The starting design was a 71-residue helical minibinder set against a tyrosyl-tRNA synthetase from the Terrabacteria group, possibly a single domain of the enzyme.

Target sequence: MLEFCLGEVTFPVKLAYLLSASGLCPSSSEGRRQIKGGAVRLDGDHLEDINGEYTQPGDLEGKVLQVGKKKFIRFTVD

Starting binder sequence: SNQQEEEEDAEIDRLSLKQYLKLKKKYPEEVKKIKTSKQAEELIEKAGGAHYTGATYAMRKQGVFEEEEED

Backbone model:
């Protein structure tokens, strides 16, 4: 499973930014569409807020962001 | 709000390109062979993962992947 380092990410950060920067989606706009379409999960929990934000790396560290059934990345701080 | 999104997309582009260039410098011959996102992900894992994962975004923007032609 691929990992994505949060050390270069500026917080607060939008969920759509993470979807794009991590390579799960081809753009932030597509990321928002996937959220609205119910395809996005974090540690298996559906994320439905297209304007969702995270304020600190600890909110994400070690968690798995998923788009659909086949695309996953795990967040790391290093 | 469109300005904020454009600035975020520009930042994503810059980060992704940096990671792609690092990957290309480390494995120049392997990067030349990449034609699918799965191949890119496999090389990224070989390279050490977390600091290279954004390279797939840059590769997609450059039209590297041939996923439309499946055999």
């Amino acid at each position: 499973m691929l990992e994505f380092c949060l050390g270069e990410v500026t917080f607060p950060v939008k969920l759509a930014y993470l979807l794009s920067a991590s390579g799960l989606c081809p753009s932030s706009s597509e990321g928002r569409r996937q959220i609205k379409g119910g395809a996005v999960r974090l540690d298996g929990d559906h994320l439905e807020d297209i304007n969702g934000e995270y304020t600190q790396p600890g909110d994400l560290e070690g968690k798995v962001l998923q788009v659909g059934k086949k695309k996953f990345i795990r967040f790391t701080v290093d | 709000s469109n300005q904020q999104e454009e600035e975020e997309d520009a930042e994503i582009d810059r980060l992704s390109l940096k990671q792609y260039l690092k990957l290309k410098k480390k494995y120049p011959e392997e990067v030349k062979k990449i034609k699918t996102s799965k191949q890119a992900e496999e090389l990224i894992e070989k390279a050490g993962g977390a600091h290279y994962t954004g390279a797939t975004y840059a590769m997609r923007k450059q039209g590297v992947f041939e996923e439309e032609e499946e055999d």

All structures and effects on binding were computed rather than measured, each outcome reflecting how a structure prediction model judged the interface.

Binder helix 1 laid Ile12 against the target's Tyr17, Ser20 and Ala21. Around it, the binder's Glu5 and Glu8 formed salt bridges with target Arg32, and Asp9 hydrogen-bonded to target Ser28. On helix 3, Glu41 and Glu45 rested on target Leu2. Helix 4 met the target's N-terminal strand, with hydrogen bonds from Ala50 and Thr53 to the backbones of target Cys5 and Glu3, respectively. Further along, binder Tyr57 and Arg60 lay against target Pro26.

The A50Y variant was less likely to bind than the starting design, by the model. Binder Ala50 had fitted against target Glu3 and Cys5, sharing a backbone hydrogen bond with the latter. With tyrosine there, the binder could not be placed reliably, so no new contacts could be read. A large ring may not fit where the two backbones approach so closely.

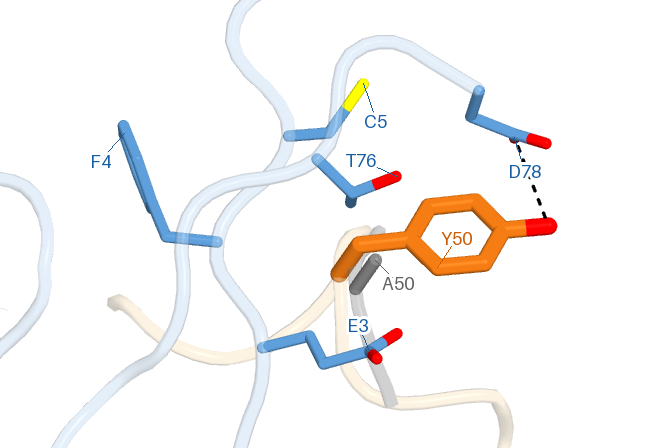
The A50Y site, with the old side chain in gray, the new one in orange and target residues including Glu3, Phe4 and Cys5 in blue. Dashes in these pictures mark polar contacts in a single prediction; the description keeps to bonds found in a majority of the models.

I12D also lowered the predicted likelihood of binding. The isoleucine had covered target Tyr17, Ser20 and Ala21, whereas the aspartate variant had no dependable docked position. A short, charged side chain would presumably lose that nonpolar packing and be costly to remove from water.

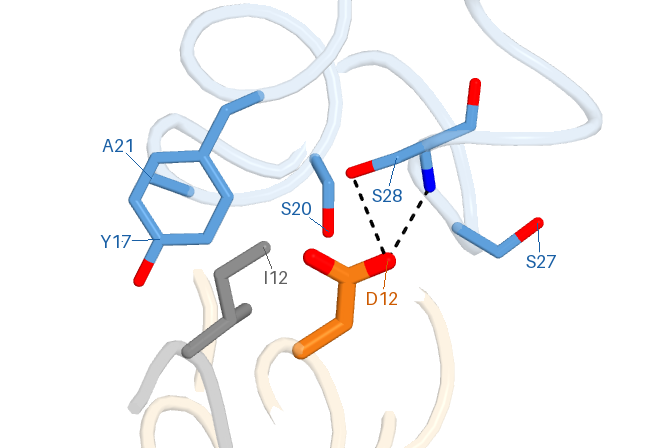
I12D beside target Tyr17, Ser20 and Ala21.

With I12F, the model again found binding less likely, and the starting design remained the incumbent. The placement against target Tyr17, Ser20 and Ala21 became uncertain here too. Since phenylalanine is also hydrophobic, the result suggested that this site selects for size and shape as well.

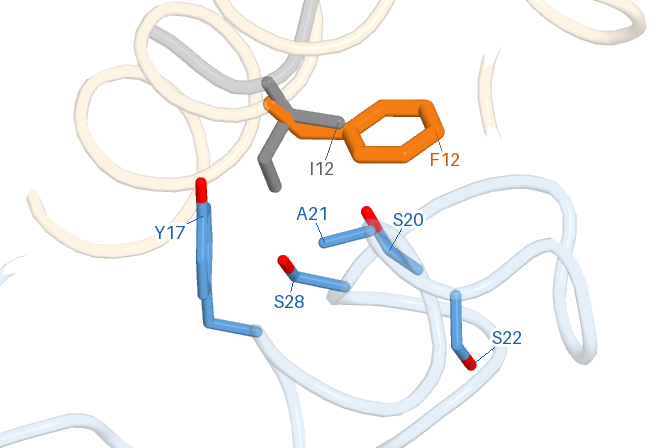
I12F with target Tyr17, Ser20, Ala21 and Ser22.

T56I made binding far more likely, by the model, and became the incumbent. On helix 4, Thr56 had only grazed target Ser22 and Gly23, while Ile56 packed against Gly23. Glycine leaves its backbone exposed, and a larger nonpolar side chain probably covered that surface better. Binder Ala50 and Thr53 also gained contact with target Phe4, and binder Gln19 hydrogen-bonded to target Glu8, although Thr53 lost its packing on target Leu2.

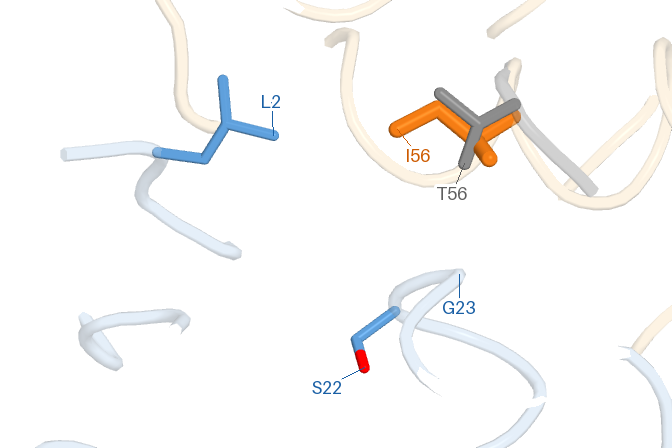
T56I near target Leu2, Ser22 and Gly23.

The double mutation S37K/E45L raised the modelled likelihood of binding further, and both helix 3 changes were carried forward. Ser37 had made no consistent contact, but Lys37 reached the backbone of target Gly23 with a hydrogen bond. Leu45 lay on target Leu2 as Glu45 had, now offering a hydrophobic partner in place of a charged one, and binder Thr53 regained its contact with that leucine. Either mutation, or both, could have supplied the gain.

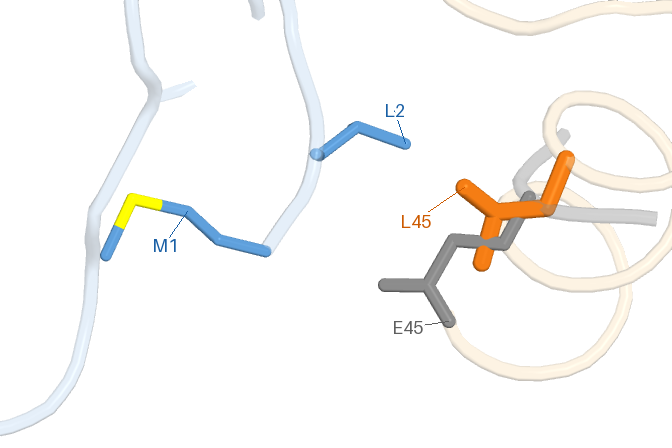
E45L next to target Met1 and Leu2.

Y57I was predicted to be less likely to bind than this incumbent. Binder Tyr57 by now only brushed target Ser20 and Pro26, and isoleucine packed on both as well as on Gly23. However, binder Lys37 lost its hydrogen bond to target Gly23 and sat near the like charge of target Lys71. The binder's Gln19 hydrogen bond and the contact of Thr53 with target Phe4 also disappeared, so losses elsewhere may have outweighed the closer local fit.

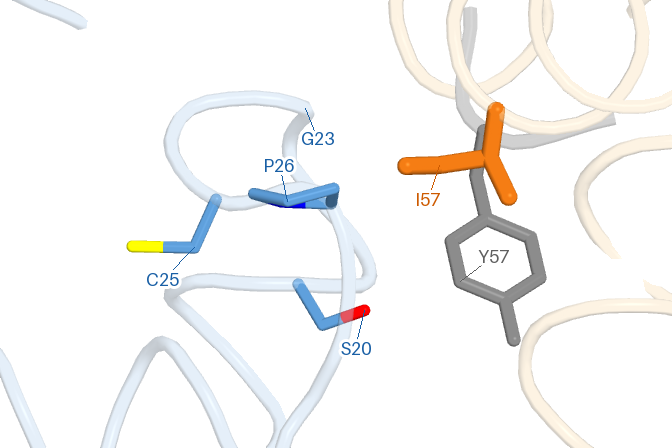
Y57I among target Ser20, Gly23, Cys25 and Pro26.

By the model, T53M left the design far less likely to bind. Binder Thr53 had packed on target Leu2 and Phe4 while hydrogen-bonding to the backbone of target Glu3. Methionine kept the packing and extended to target Ile73, but had no hydroxyl for that bond, and binder Ile44 lost contact with target Leu2. The extra bulk seemed a poor exchange for a polar contact with the strand.

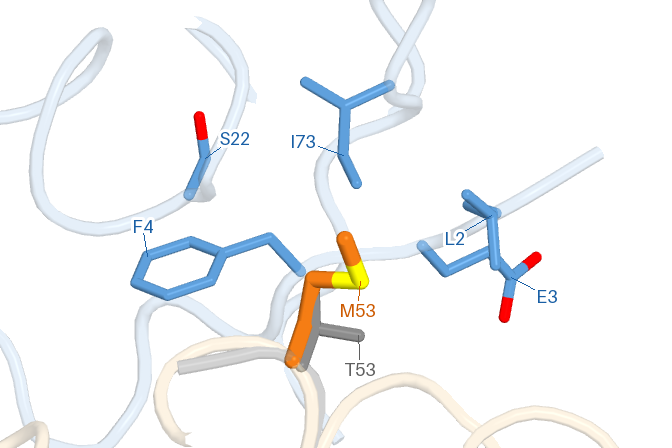
T53M with target Leu2, Glu3, Phe4 and Ile73.

I44T sharply reduced the computed likelihood of binding. Ile44 on helix 3 had sat against target Leu2, which the smaller, more polar threonine scarcely reached. Binder Thr53 also came off that leucine, and the hydrogen bonds from binder Gln19 and Lys37 were lost. Ile44 therefore appeared to support a hydrophobic cluster that helped position other parts of the interface.

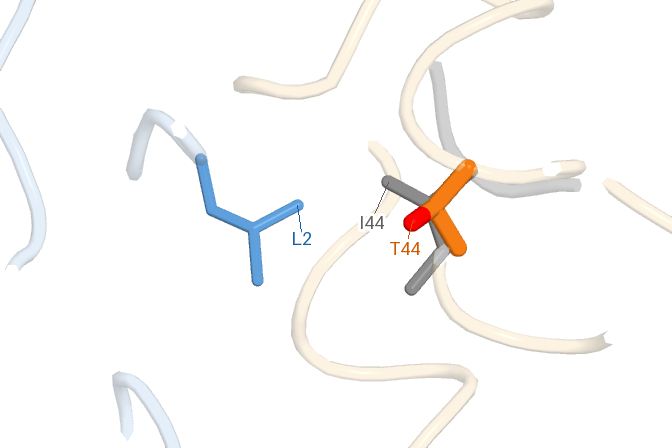
I44T opposite target Leu2.

For A50H/R60H, the model judged binding far less likely. His50 retained the alanine's contacts with the target strand and added a hydrogen bond to target Asp78. His60 stayed on target Pro26 but lacked the arginine's hydrogen bond to the backbone of target Gly23, and binder Glu8 lost its bond to target Ser28. Shorter reach at position 60 and added bulk at position 50 were both plausible causes, which this variant could not separate.

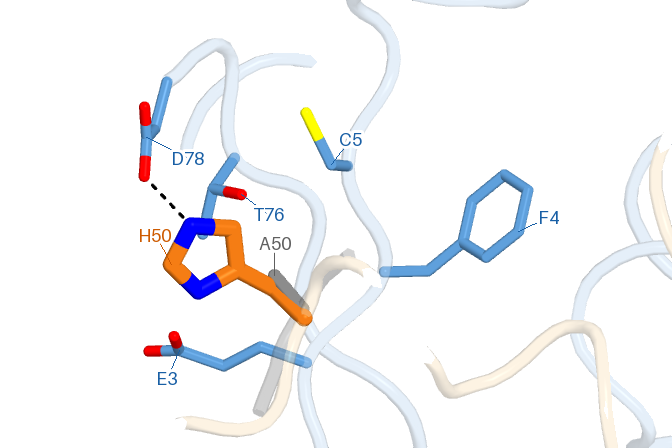
A50H alongside target Glu3, Phe4, Cys5 and Asp78.

G54E/Y57L was likewise far less likely to bind in the prediction. Binder Gly54 had hardly met target Phe4 and Ala21, and glutamate now pressed on Phe4, while Leu57 made firmer contact with target Pro26 than the tyrosine had. Helix 1 contacts shifted, with binder Glu8 losing both its salt bridge to target Arg32 and its hydrogen bond to target Ser28. A carboxylate beside a nonpolar patch may have been unfavorable, but removal of the tyrosine could also have contributed.

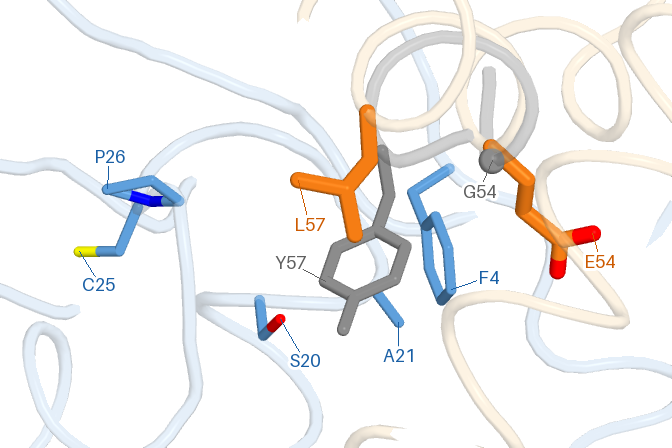
G54E/Y57L with target Phe4, Ser20, Ala21 and Pro26.

R60K caused a large fall in the predicted chance of binding. Lysine preserved the positive charge and the contact with target Pro26, but not the hydrogen bond to the backbone of target Gly23, and binder Lys37 again lay close to target Lys71. Histidine had lost the same bond, suggesting that this loop suited the reach and hydrogen-bonding geometry of arginine's guanidinium group, for which charge alone was no substitute.

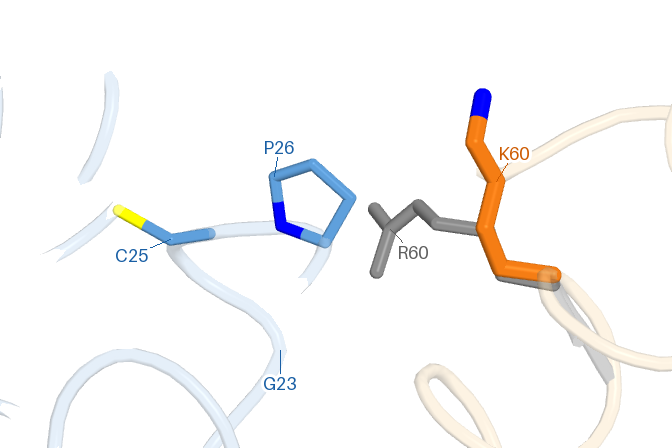
R60K by target Gly23, Cys25 and Pro26.

The I12Q/A50G variant was much less likely to bind, according to the model. Gln12 still touched target Tyr17 and Ala21 and now hydrogen-bonded to Ser20. Gly50 kept the backbone bond to target Cys5 but gave up the alanine's packing on Glu3, Phe4 and Cys5, and binder Glu8 lost its bond to target Ser28. Both mutations reduced nonpolar character, and glycine tends to destabilize helices, so either could have been responsible.

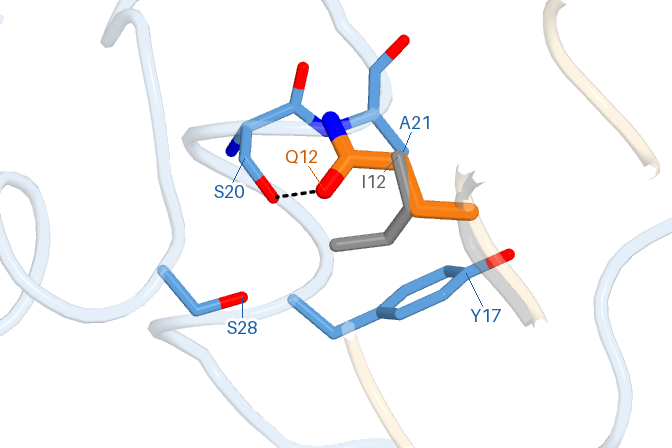
I12Q facing target Tyr17, Ser20, Ala21 and Ser28.

G54I was more likely to bind, by the model, and replaced the incumbent. Where glycine had made only glancing contact with target Phe4 and Ala21, isoleucine packed on Ala21, probably filling a gap with suitably nonpolar surface. On helix 1, Asp9 gained a hydrogen bond to target Ser20 and contact with Ser27, and binder Glu8 packed against target Ser28. The gain came even though binder Leu15, Lys18 and Gln19 all lost their contacts with target Glu8.

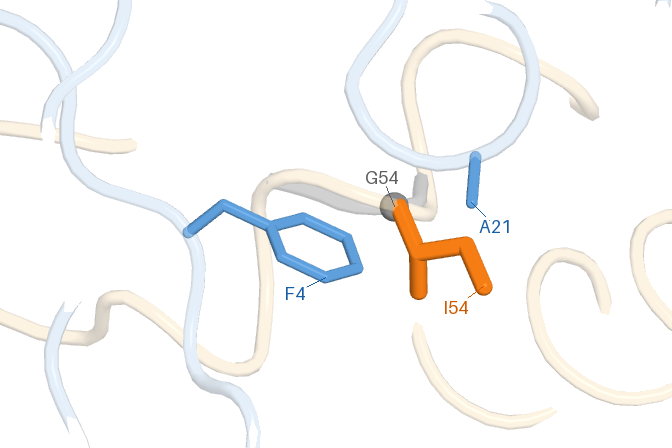
G54I with target Phe4 and Ala21.

Y57I, repeated in this background, made predicted binding far less likely. Tyr57 had only skimmed target Ser20 and Pro26, and isoleucine made similarly faint contacts with Ser20, Ala21, Gly23 and Cys25. Binder Asp9 lost its new contacts, and Thr53 parted from target Leu2. The tyrosine's own contacts did not explain so large an effect, though its ring might have helped set how the helices sat on the target.

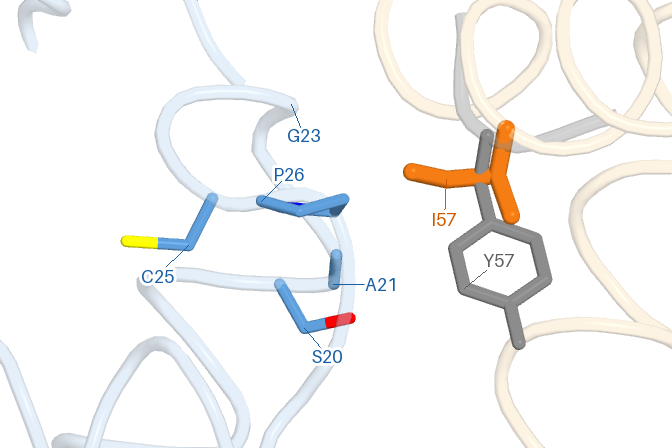
Y57I near target Ser20, Ala21, Gly23, Cys25 and Pro26.

The reversion I56T was far less likely to bind than the incumbent, by the model. Packing on target Gly23 gave way to the threonine's marginal contact with Ser22 and Gly23, and binder Asp9 lost its hold on target Ser20 and Ser27. This mirrored the forward mutation and indicated that Ile56 still mattered after the intervening changes.

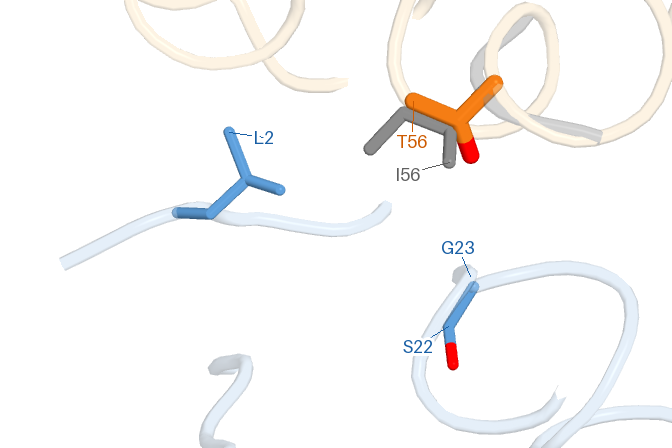
I56T beside target Leu2, Ser22 and Gly23.

I54V left the modelled likelihood of binding essentially unchanged, and the incumbent was retained. Valine rested on target Ala21 just as isoleucine had. A branched nonpolar side chain seemed sufficient here, with little added by isoleucine's extra carbon.

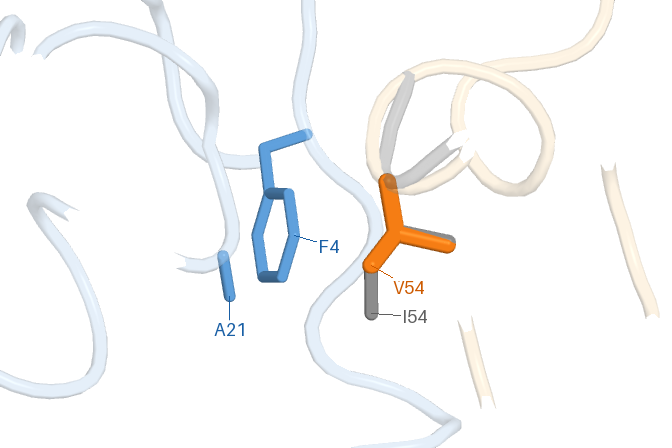
I54V next to target Phe4 and Ala21.

The best design overall carried S37K/E45L/G54I/T56I. Its interface was predicted with confidence, and by the model it was far more likely to bind than the starting design.

Final binder sequence: SNQQEEEEDAEIDRLSLKQYLKLKKKYPEEVKKIKTKKQAEELILKAGGAHYTIAIYAMRKQGVFEEEEED

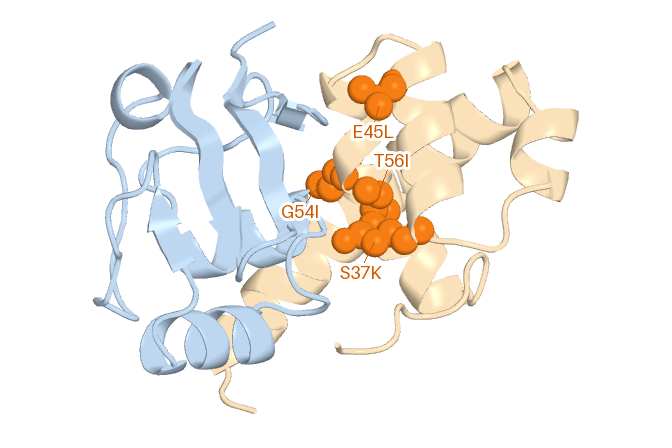
The whole final complex, with the target in pale blue, the binder in pale orange and the side chains that differ from the start as orange spheres.

Taken together, the predictions favored aliphatic binder side chains on the target's small nonpolar patches: Ile12 on Tyr17 and Ala21, Ile44 on Leu2, Ile56 over Gly23, and isoleucine or valine at position 54 on Ala21. They also favored hydrogen bonds to the target's backbone, from a compact Ala50 to Cys5, from Thr53 to Glu3 and from Arg60 to Gly23. Binder Lys37 and Leu45 were favored as a pair, and Tyr57 was best kept despite its light contact. The acidic residues of helix 1 supplied polar contacts around target Ser28 and Arg32, although they were never mutated. The predictions disfavored a charged or aromatic residue at binder position 12, tyrosine at 50, threonine at 44 or 56, and replacements at 53 or 60 that gave up a hydrogen bond to the target's backbone, even when they added packing or preserved charge.